The starting design is a nanobody that lies across the helices of its target, a DUF86 domain-containing protein.

Target sequence: MKQDKVYLQHIFDEIDFILNETKKLDYDKFIESEIYTRAFSRSLEIIGEAVKNLSSDFKESHNEIEWKKIAGMRDKLIHEYFRVDFEIMWDVIKNKLPEIHLLIKILIN

Starting nanobody: EVQLVESGGGVVQPGRSLRLSCAASGFTISSNYMHWVRQAPGKGLEWIGWIYPDGSTKYNPSLKSLVTISRDDSTNTLYLQMNSLRAEDTAIYYCARYNDDEDEPVDLYWGKGTLVTVSS

Backbone model:
Amino acid sequence: MKQDKVYLQHIFDEIDFILNETKKLDYDKFIESEIYTRAFSRSLEIIGEAVKNLSSDFKESHNEIEWKKIAGMRDKLIHEYFRVDFEIMWDVIKNKLPEIHLLIKILIN
Amino acid sequence: EVQLVESGGGVVQPGRSLRLSCAASGFTISSNYMHWVRQAPGKGLEWIGWIYPDGSTKYNPSLKSLVTISRDDSTNTLYLQMNSLRAEDTAIYYCARYNDDEDEPVDLYWGKGTLVTVSS
């Protein structure tokens, strides 16, 4: 649906922002910047909300993307917010988001 | 200069197998995330799978029993093996490189594609 394409674009924009902003960071610089850690935490929340707003039919037809894991990732981060695990956040950014970025880019082309 | 050239496409009968090749130049495929993507006539792009630098692979769940991605590092060539081909596998097949170079925006680089037609 046209609604799903809007949410896909939002997901892509947030991931694209995170990936391009973190290309030249190492972990130590990442955790030293409250601006980056707050901004990326919010972006991950936006990604999770957009995934939840995608239609069930759309998600079923695109099972190459692990939609439940993406939404669960956001929920896990919210649950852990007061004891923020920056190592888990960094792992998501470096090892999970690139795959999702590529798959979403394929879908919105 | 980065180039990706697919080959091995053609007309095949249903139920047969086909191996596609992607010759890469300007970069080392074993240091990159390499991918296969296809586009059937009148359809959007469909991701087939990728191969990681360490040699492990991941596939679209819809296709995982039908395809195998491999590479030959000595010839800098990526392969897509397709088995039990069906009419719906008719498509242009592309190899692609996911670019995460620090000096460029994150983006996907494509080859020219090779046409596979599955027809009796």

With each chain numbered sequentially, binder H35, W47, W50, Y98 and L108 cover a hydrophobic patch formed by target L102, L103 and I106. CDR2 meets target E99, while CDR3 reaches target N20, K23 and K105. Every structure and outcome here is a computed prediction, not a laboratory measurement.

## Variant 1

Binder Y98, in CDR3, rests against target P98 and L102 and hydrogen-bonds to target H101. After Y98L, does predicted binding go down?

Yes, sharply, and no reliable binding pose emerges. Leucine is hydrophobic, but probably cannot replace tyrosine's broad ring and hydrogen-bonding hydroxyl.

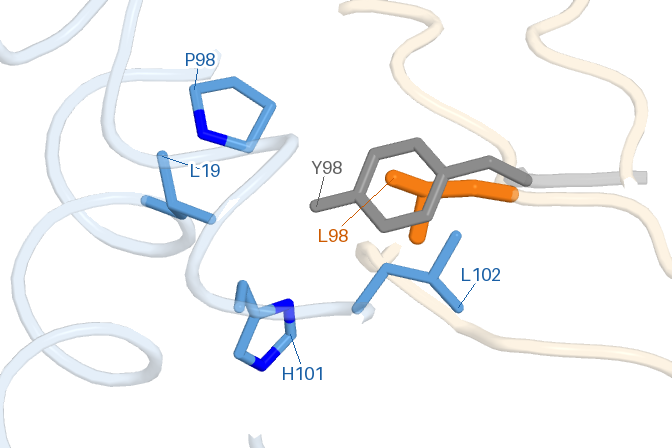
Y98L, with the old side chain gray, the new one orange, and target L19, P98, H101 and L102 blue. Only one of the repeated predictions is pictured each time, with dashes for its possible hydrogen bonds; the text goes by what most predictions agree on, which may be fewer bonds.

## Variant 2

Binder Y52 touches and hydrogen-bonds to target E99, and binder D107 forms a salt bridge with target K105. What does Y52E+D107I do to binding?

It greatly impairs predicted binding, leaving the nanobody's placement uncertain. Repulsion from target E99, loss of the salt bridge, or both could be responsible.

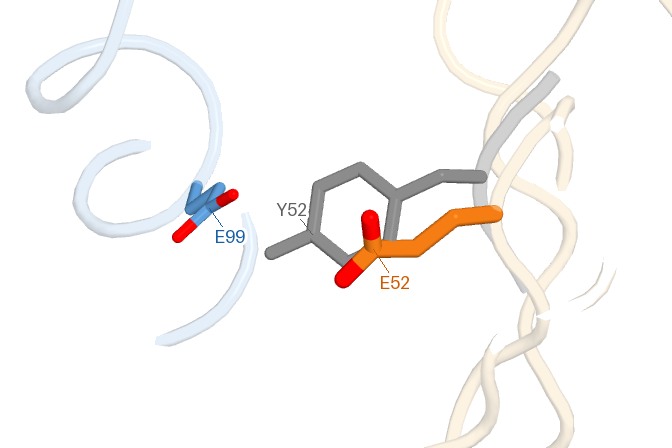
Y52E beside target E99.

## Variant 3

Binder E104, in CDR3, makes a backbone hydrogen bond to target K23. Is E104Q likely to gain or lose affinity?

Likely neither; predicted affinity holds, and the starting design remains the incumbent, the best so far. Glutamine keeps the bond, which presumably needs no side-chain charge, and binder V106 adds contact with target L19.

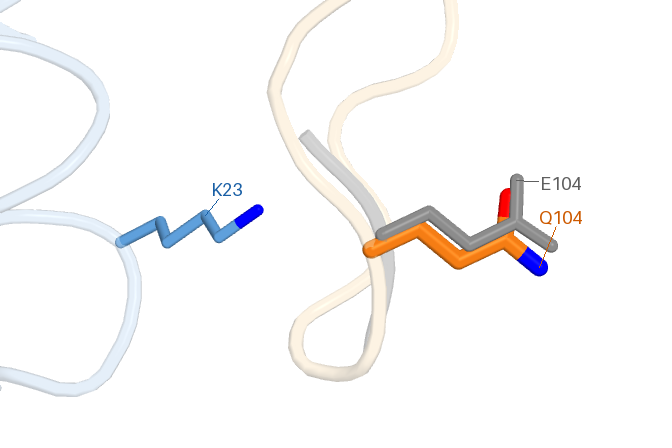
E104Q beside target K23.

## Variant 4

Binder H35 touches target L102. Binder V106 lies against target N20, K23 and H101, with a backbone hydrogen bond to that asparagine. After H35F+V106Y, does predicted binding fall?

No, it stays about level, and neither mutation is kept. F35 reaches target L102 and I106, while Y106 touches target L19, K23 and H101 but loses N20. Gains and losses may cancel.

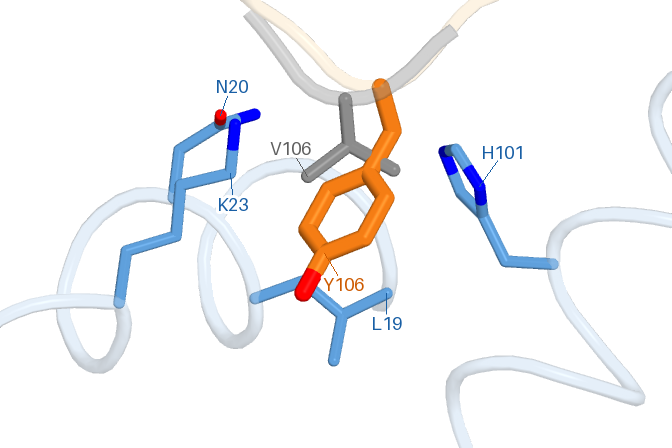
V106Y among target L19, N20, K23 and H101.

## Variant 5

Binder H35, in CDR1, sets a polar ring against target L102. What does H35V do to binding?

It enhances predicted binding, and this variant becomes the incumbent. Valine still touches target L102, and binder Y98 gains a hydrogen bond to the backbone of target P98. A small nonpolar side chain probably suits the patch better and lets its neighbors settle.

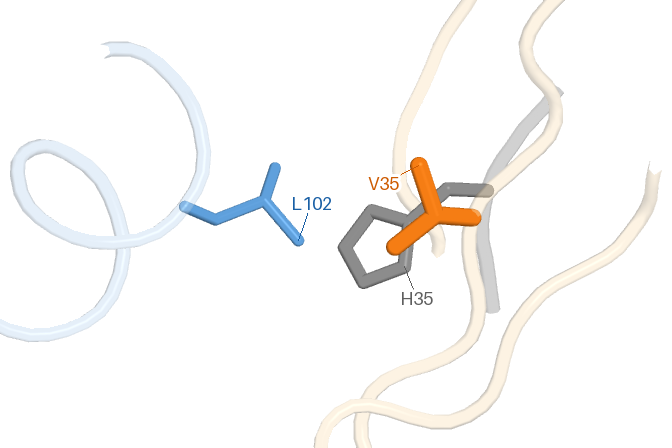
H35V beside target L102.

## Variant 6

Binder Y98 now contacts target P98, H101 and L102, hydrogen-bonding to the first two. Is Y98D likely to gain or lose affinity?

It is predicted to lose a great deal, with no dependable pose. Aspartate is probably too short to make those bonds, and its charge is costly to bury.

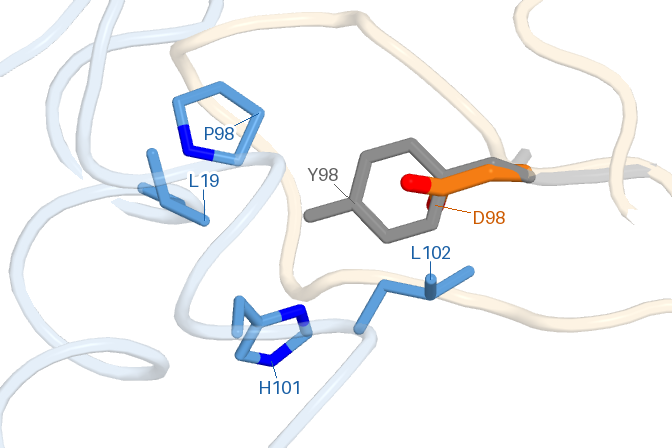
Y98D laid onto the incumbent's pose, with target L19, P98, H101 and L102.

## Variant 7

Binder Y98 holds target P98, H101 and L102, while binder D107 pairs with target K105. After Y98T+D107G, does predicted binding drop?

Yes, steeply, and the nanobody cannot be placed with confidence. Losing the tyrosine could suffice, judging by the single mutations, so the cost of removing the salt bridge is unknown.

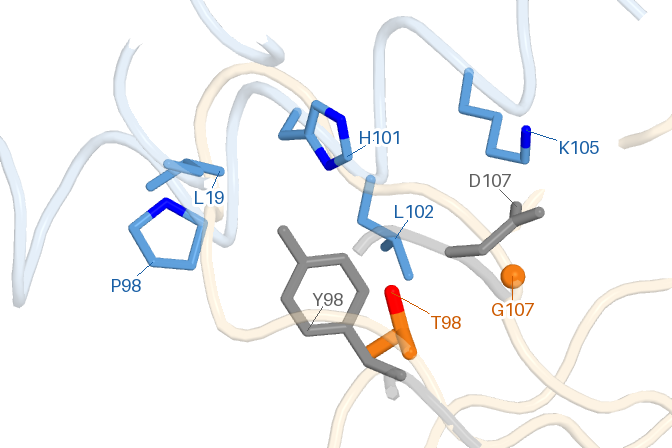
Y98T+D107G laid onto the incumbent's pose, with target P98, H101, L102 and K105.

## Variant 8

In the incumbent, binder E102 of CDR3 leans on target K24. What does E102D do to binding?

It leaves predicted binding essentially unchanged, and the incumbent stays. Aspartate keeps the charge and the contact, suggesting that the extra length matters little.

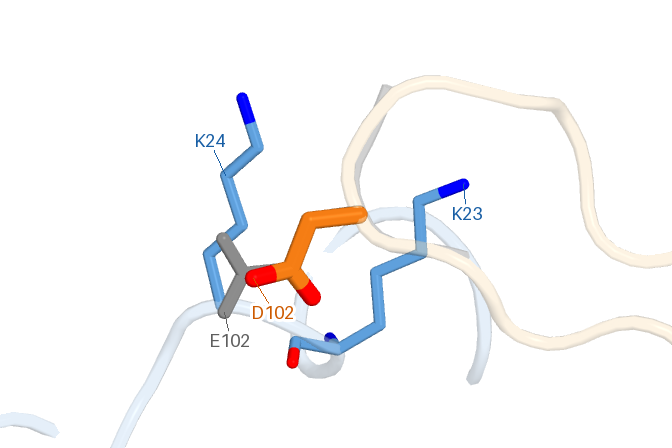
E102D near target K23 and K24.

## Variant 9

Binder Y98 nestles against target P98, H101 and L102, whereas binder P105 only grazes target N20 and K23. Is Y98E+P105T likely to gain or lose affinity?

A large loss is predicted, and no convincing pose appears. Trading the aromatic ring for a charge is a plausible cause, though removing proline may also loosen CDR3.

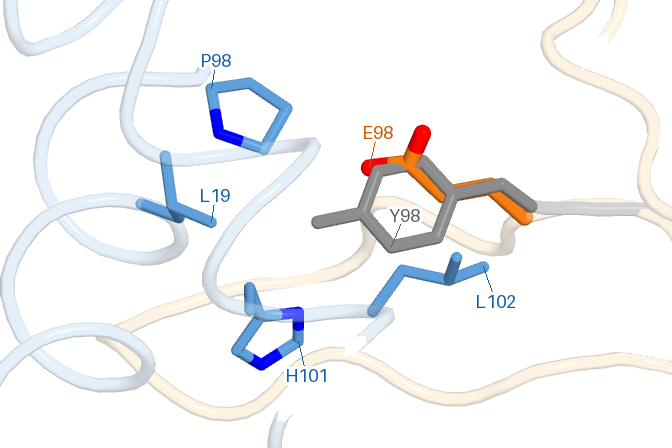
Y98E laid onto the incumbent's pose, with target L19, P98, H101 and L102.

## Variant 10

Binder E104 still makes its backbone hydrogen bond to target K23. After E104D, does predicted binding go down?

No, it stays level, and the incumbent stands. The bond survives, as it does with glutamine, which again points to the backbone doing the work.

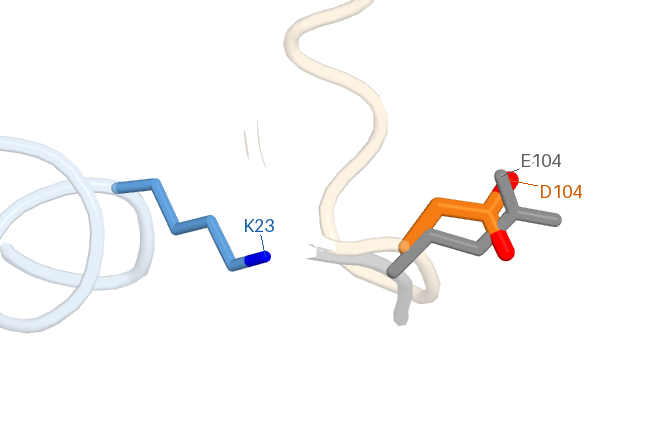
E104D beside target K23.

## Variant 11

Binder Y98 engages target P98, H101 and L102, and binder V106 meets target L19, N20, K23 and H101. What does Y98P+V106T do to binding?

It severely impairs predicted binding, leaving no trustworthy pose. Proline removes the aromatic ring and hydroxyl and may distort the loop; threonine's share cannot be separated.

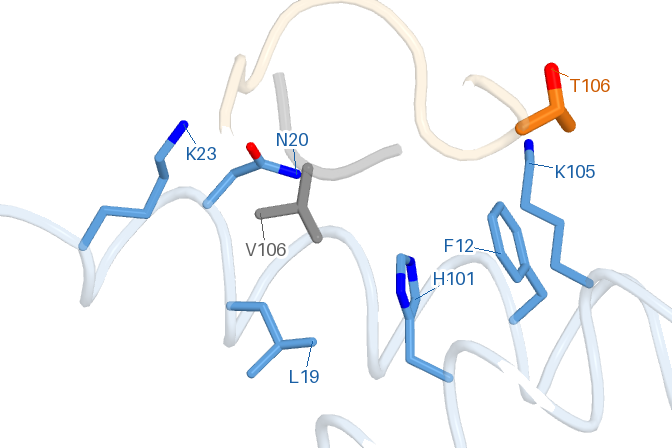
V106T laid onto the incumbent's pose, with target residues including L19, N20, K23 and H101.

## Variant 12

Binder Y33, in CDR1, has no consistent target contact, and binder Y52 now only brushes target E99. Is Y33L+Y52W likely to gain or lose affinity?

It is predicted to gain a great deal, and both mutations join H35V in the incumbent. L33 reaches target L102, and W52 presses against target E99 and hydrogen-bonds to it. Binder K58 loses its salt bridge to that glutamate, and binder Y98 its bond to target P98. Better packing plausibly outweighs these losses, though neither mutation can take sole credit.

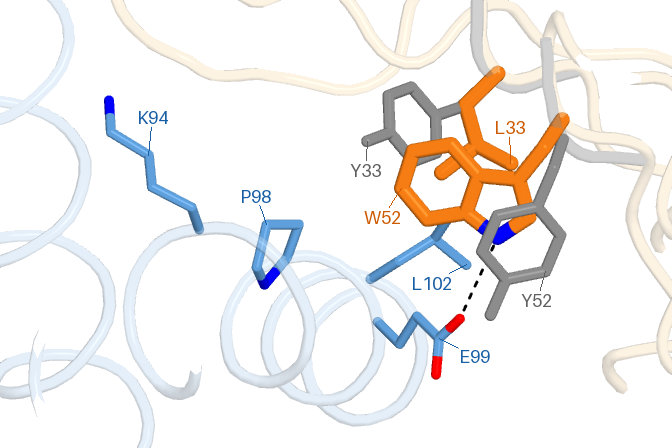
Y33L+Y52W with target K94, P98, E99 and L102.

## Variant 13

Binder V35 touches target L102. After the reversion V35H, does predicted binding fall?

Yes, by a wide margin, so valine stays. Histidine still touches target L102, but binder L33 no longer does, while binder V106 gains contact with target K23. The larger, polar ring may disrupt the nonpolar cluster.

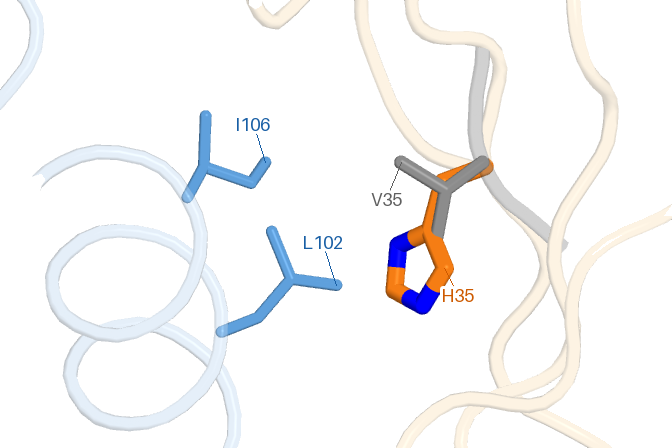
V35H near target L102 and I106.

## Variant 14

Binder W50, in CDR2, covers target E99, L102 and L103, and binder E104 has its backbone bond to target K23. What does W50K+E104L do to binding?

It strongly impairs predicted binding, and the pose becomes unreliable. Burying lysine's charge against two leucines is a likely problem, although E104L may contribute.

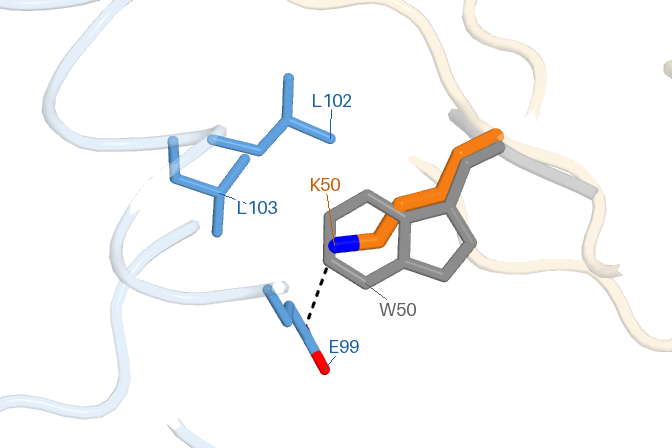
W50K with target E99, L102 and L103.

## Variant 15

Binder W50 spans target E99, L102 and L103, and binder D101 makes a backbone hydrogen bond to target K23. Is W50Q+D101I likely to gain or lose affinity?

Likely neither; predicted affinity holds, and the incumbent remains. Q50 only skims target E99 and L102, and I101 keeps the backbone bond. Binder W52 loses its hydrogen bond to target E99, but binder K58 regains its salt bridge there, and binder Y98 its bond to target P98. These may offset the lost packing.

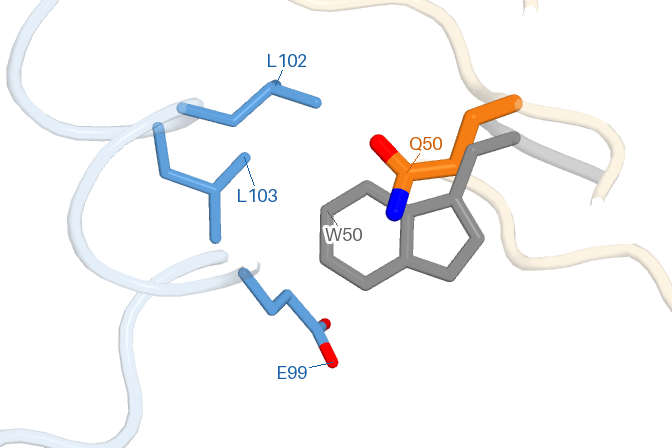
W50Q with target E99, L102 and L103.

## Variant 16

Binder W52 lies against target E99 and hydrogen-bonds to it. After W52K, does predicted binding go down?

No, it goes up instead, and the mutation is kept. Lysine retains the contact and forms a salt bridge with target E99, so charge pairing probably explains the gain. Binder Y98 also recovers its bond to target P98, and binder L108 reaches target I106.

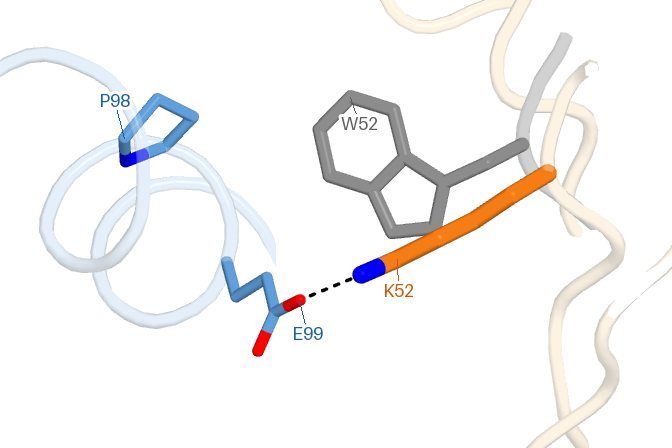
W52K near target P98 and E99.

## What the target wants

The best design overall is Y33L+H35V+Y52K, with a confidently modelled interface and far better predicted binding than the start.

Final sequence: EVQLVESGGGVVQPGRSLRLSCAASGFTISSNLMVWVRQAPGKGLEWIGWIKPDGSTKYNPSLKSLVTISRDDSTNTLYLQMNSLRAEDTAIYYCARYNDDEDEPVDLYWGKGTLVTVSS

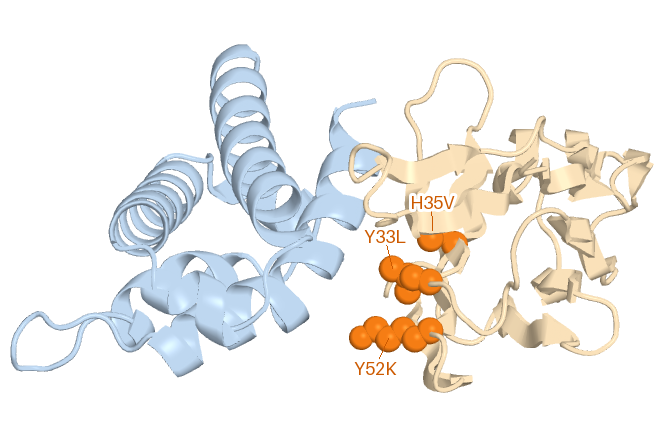
The final complex, with the target pale blue, the binder pale orange, and side chains that differ from the start as orange spheres.

The predictions favor a nonpolar cover over target L102, L103 and I106, supplied by binder L33, V35, W50 and L108, with framework V37 and W47. Beside it they favor tyrosine at binder position 98, since every variant lacking it fares far worse, and lysine at position 52, facing target E99. Binder D107 pairs with target K105, though its value is never tested alone.

The CDR3 edge near target K23 and K24 appears more forgiving, accepting conservative changes at binder positions 102 and 104. The predictions argue against histidine at binder position 35 and, less certainly because the evidence comes from paired mutations, against an acid at 52 or a lysine at 50, where neutral glutamine appears tolerable.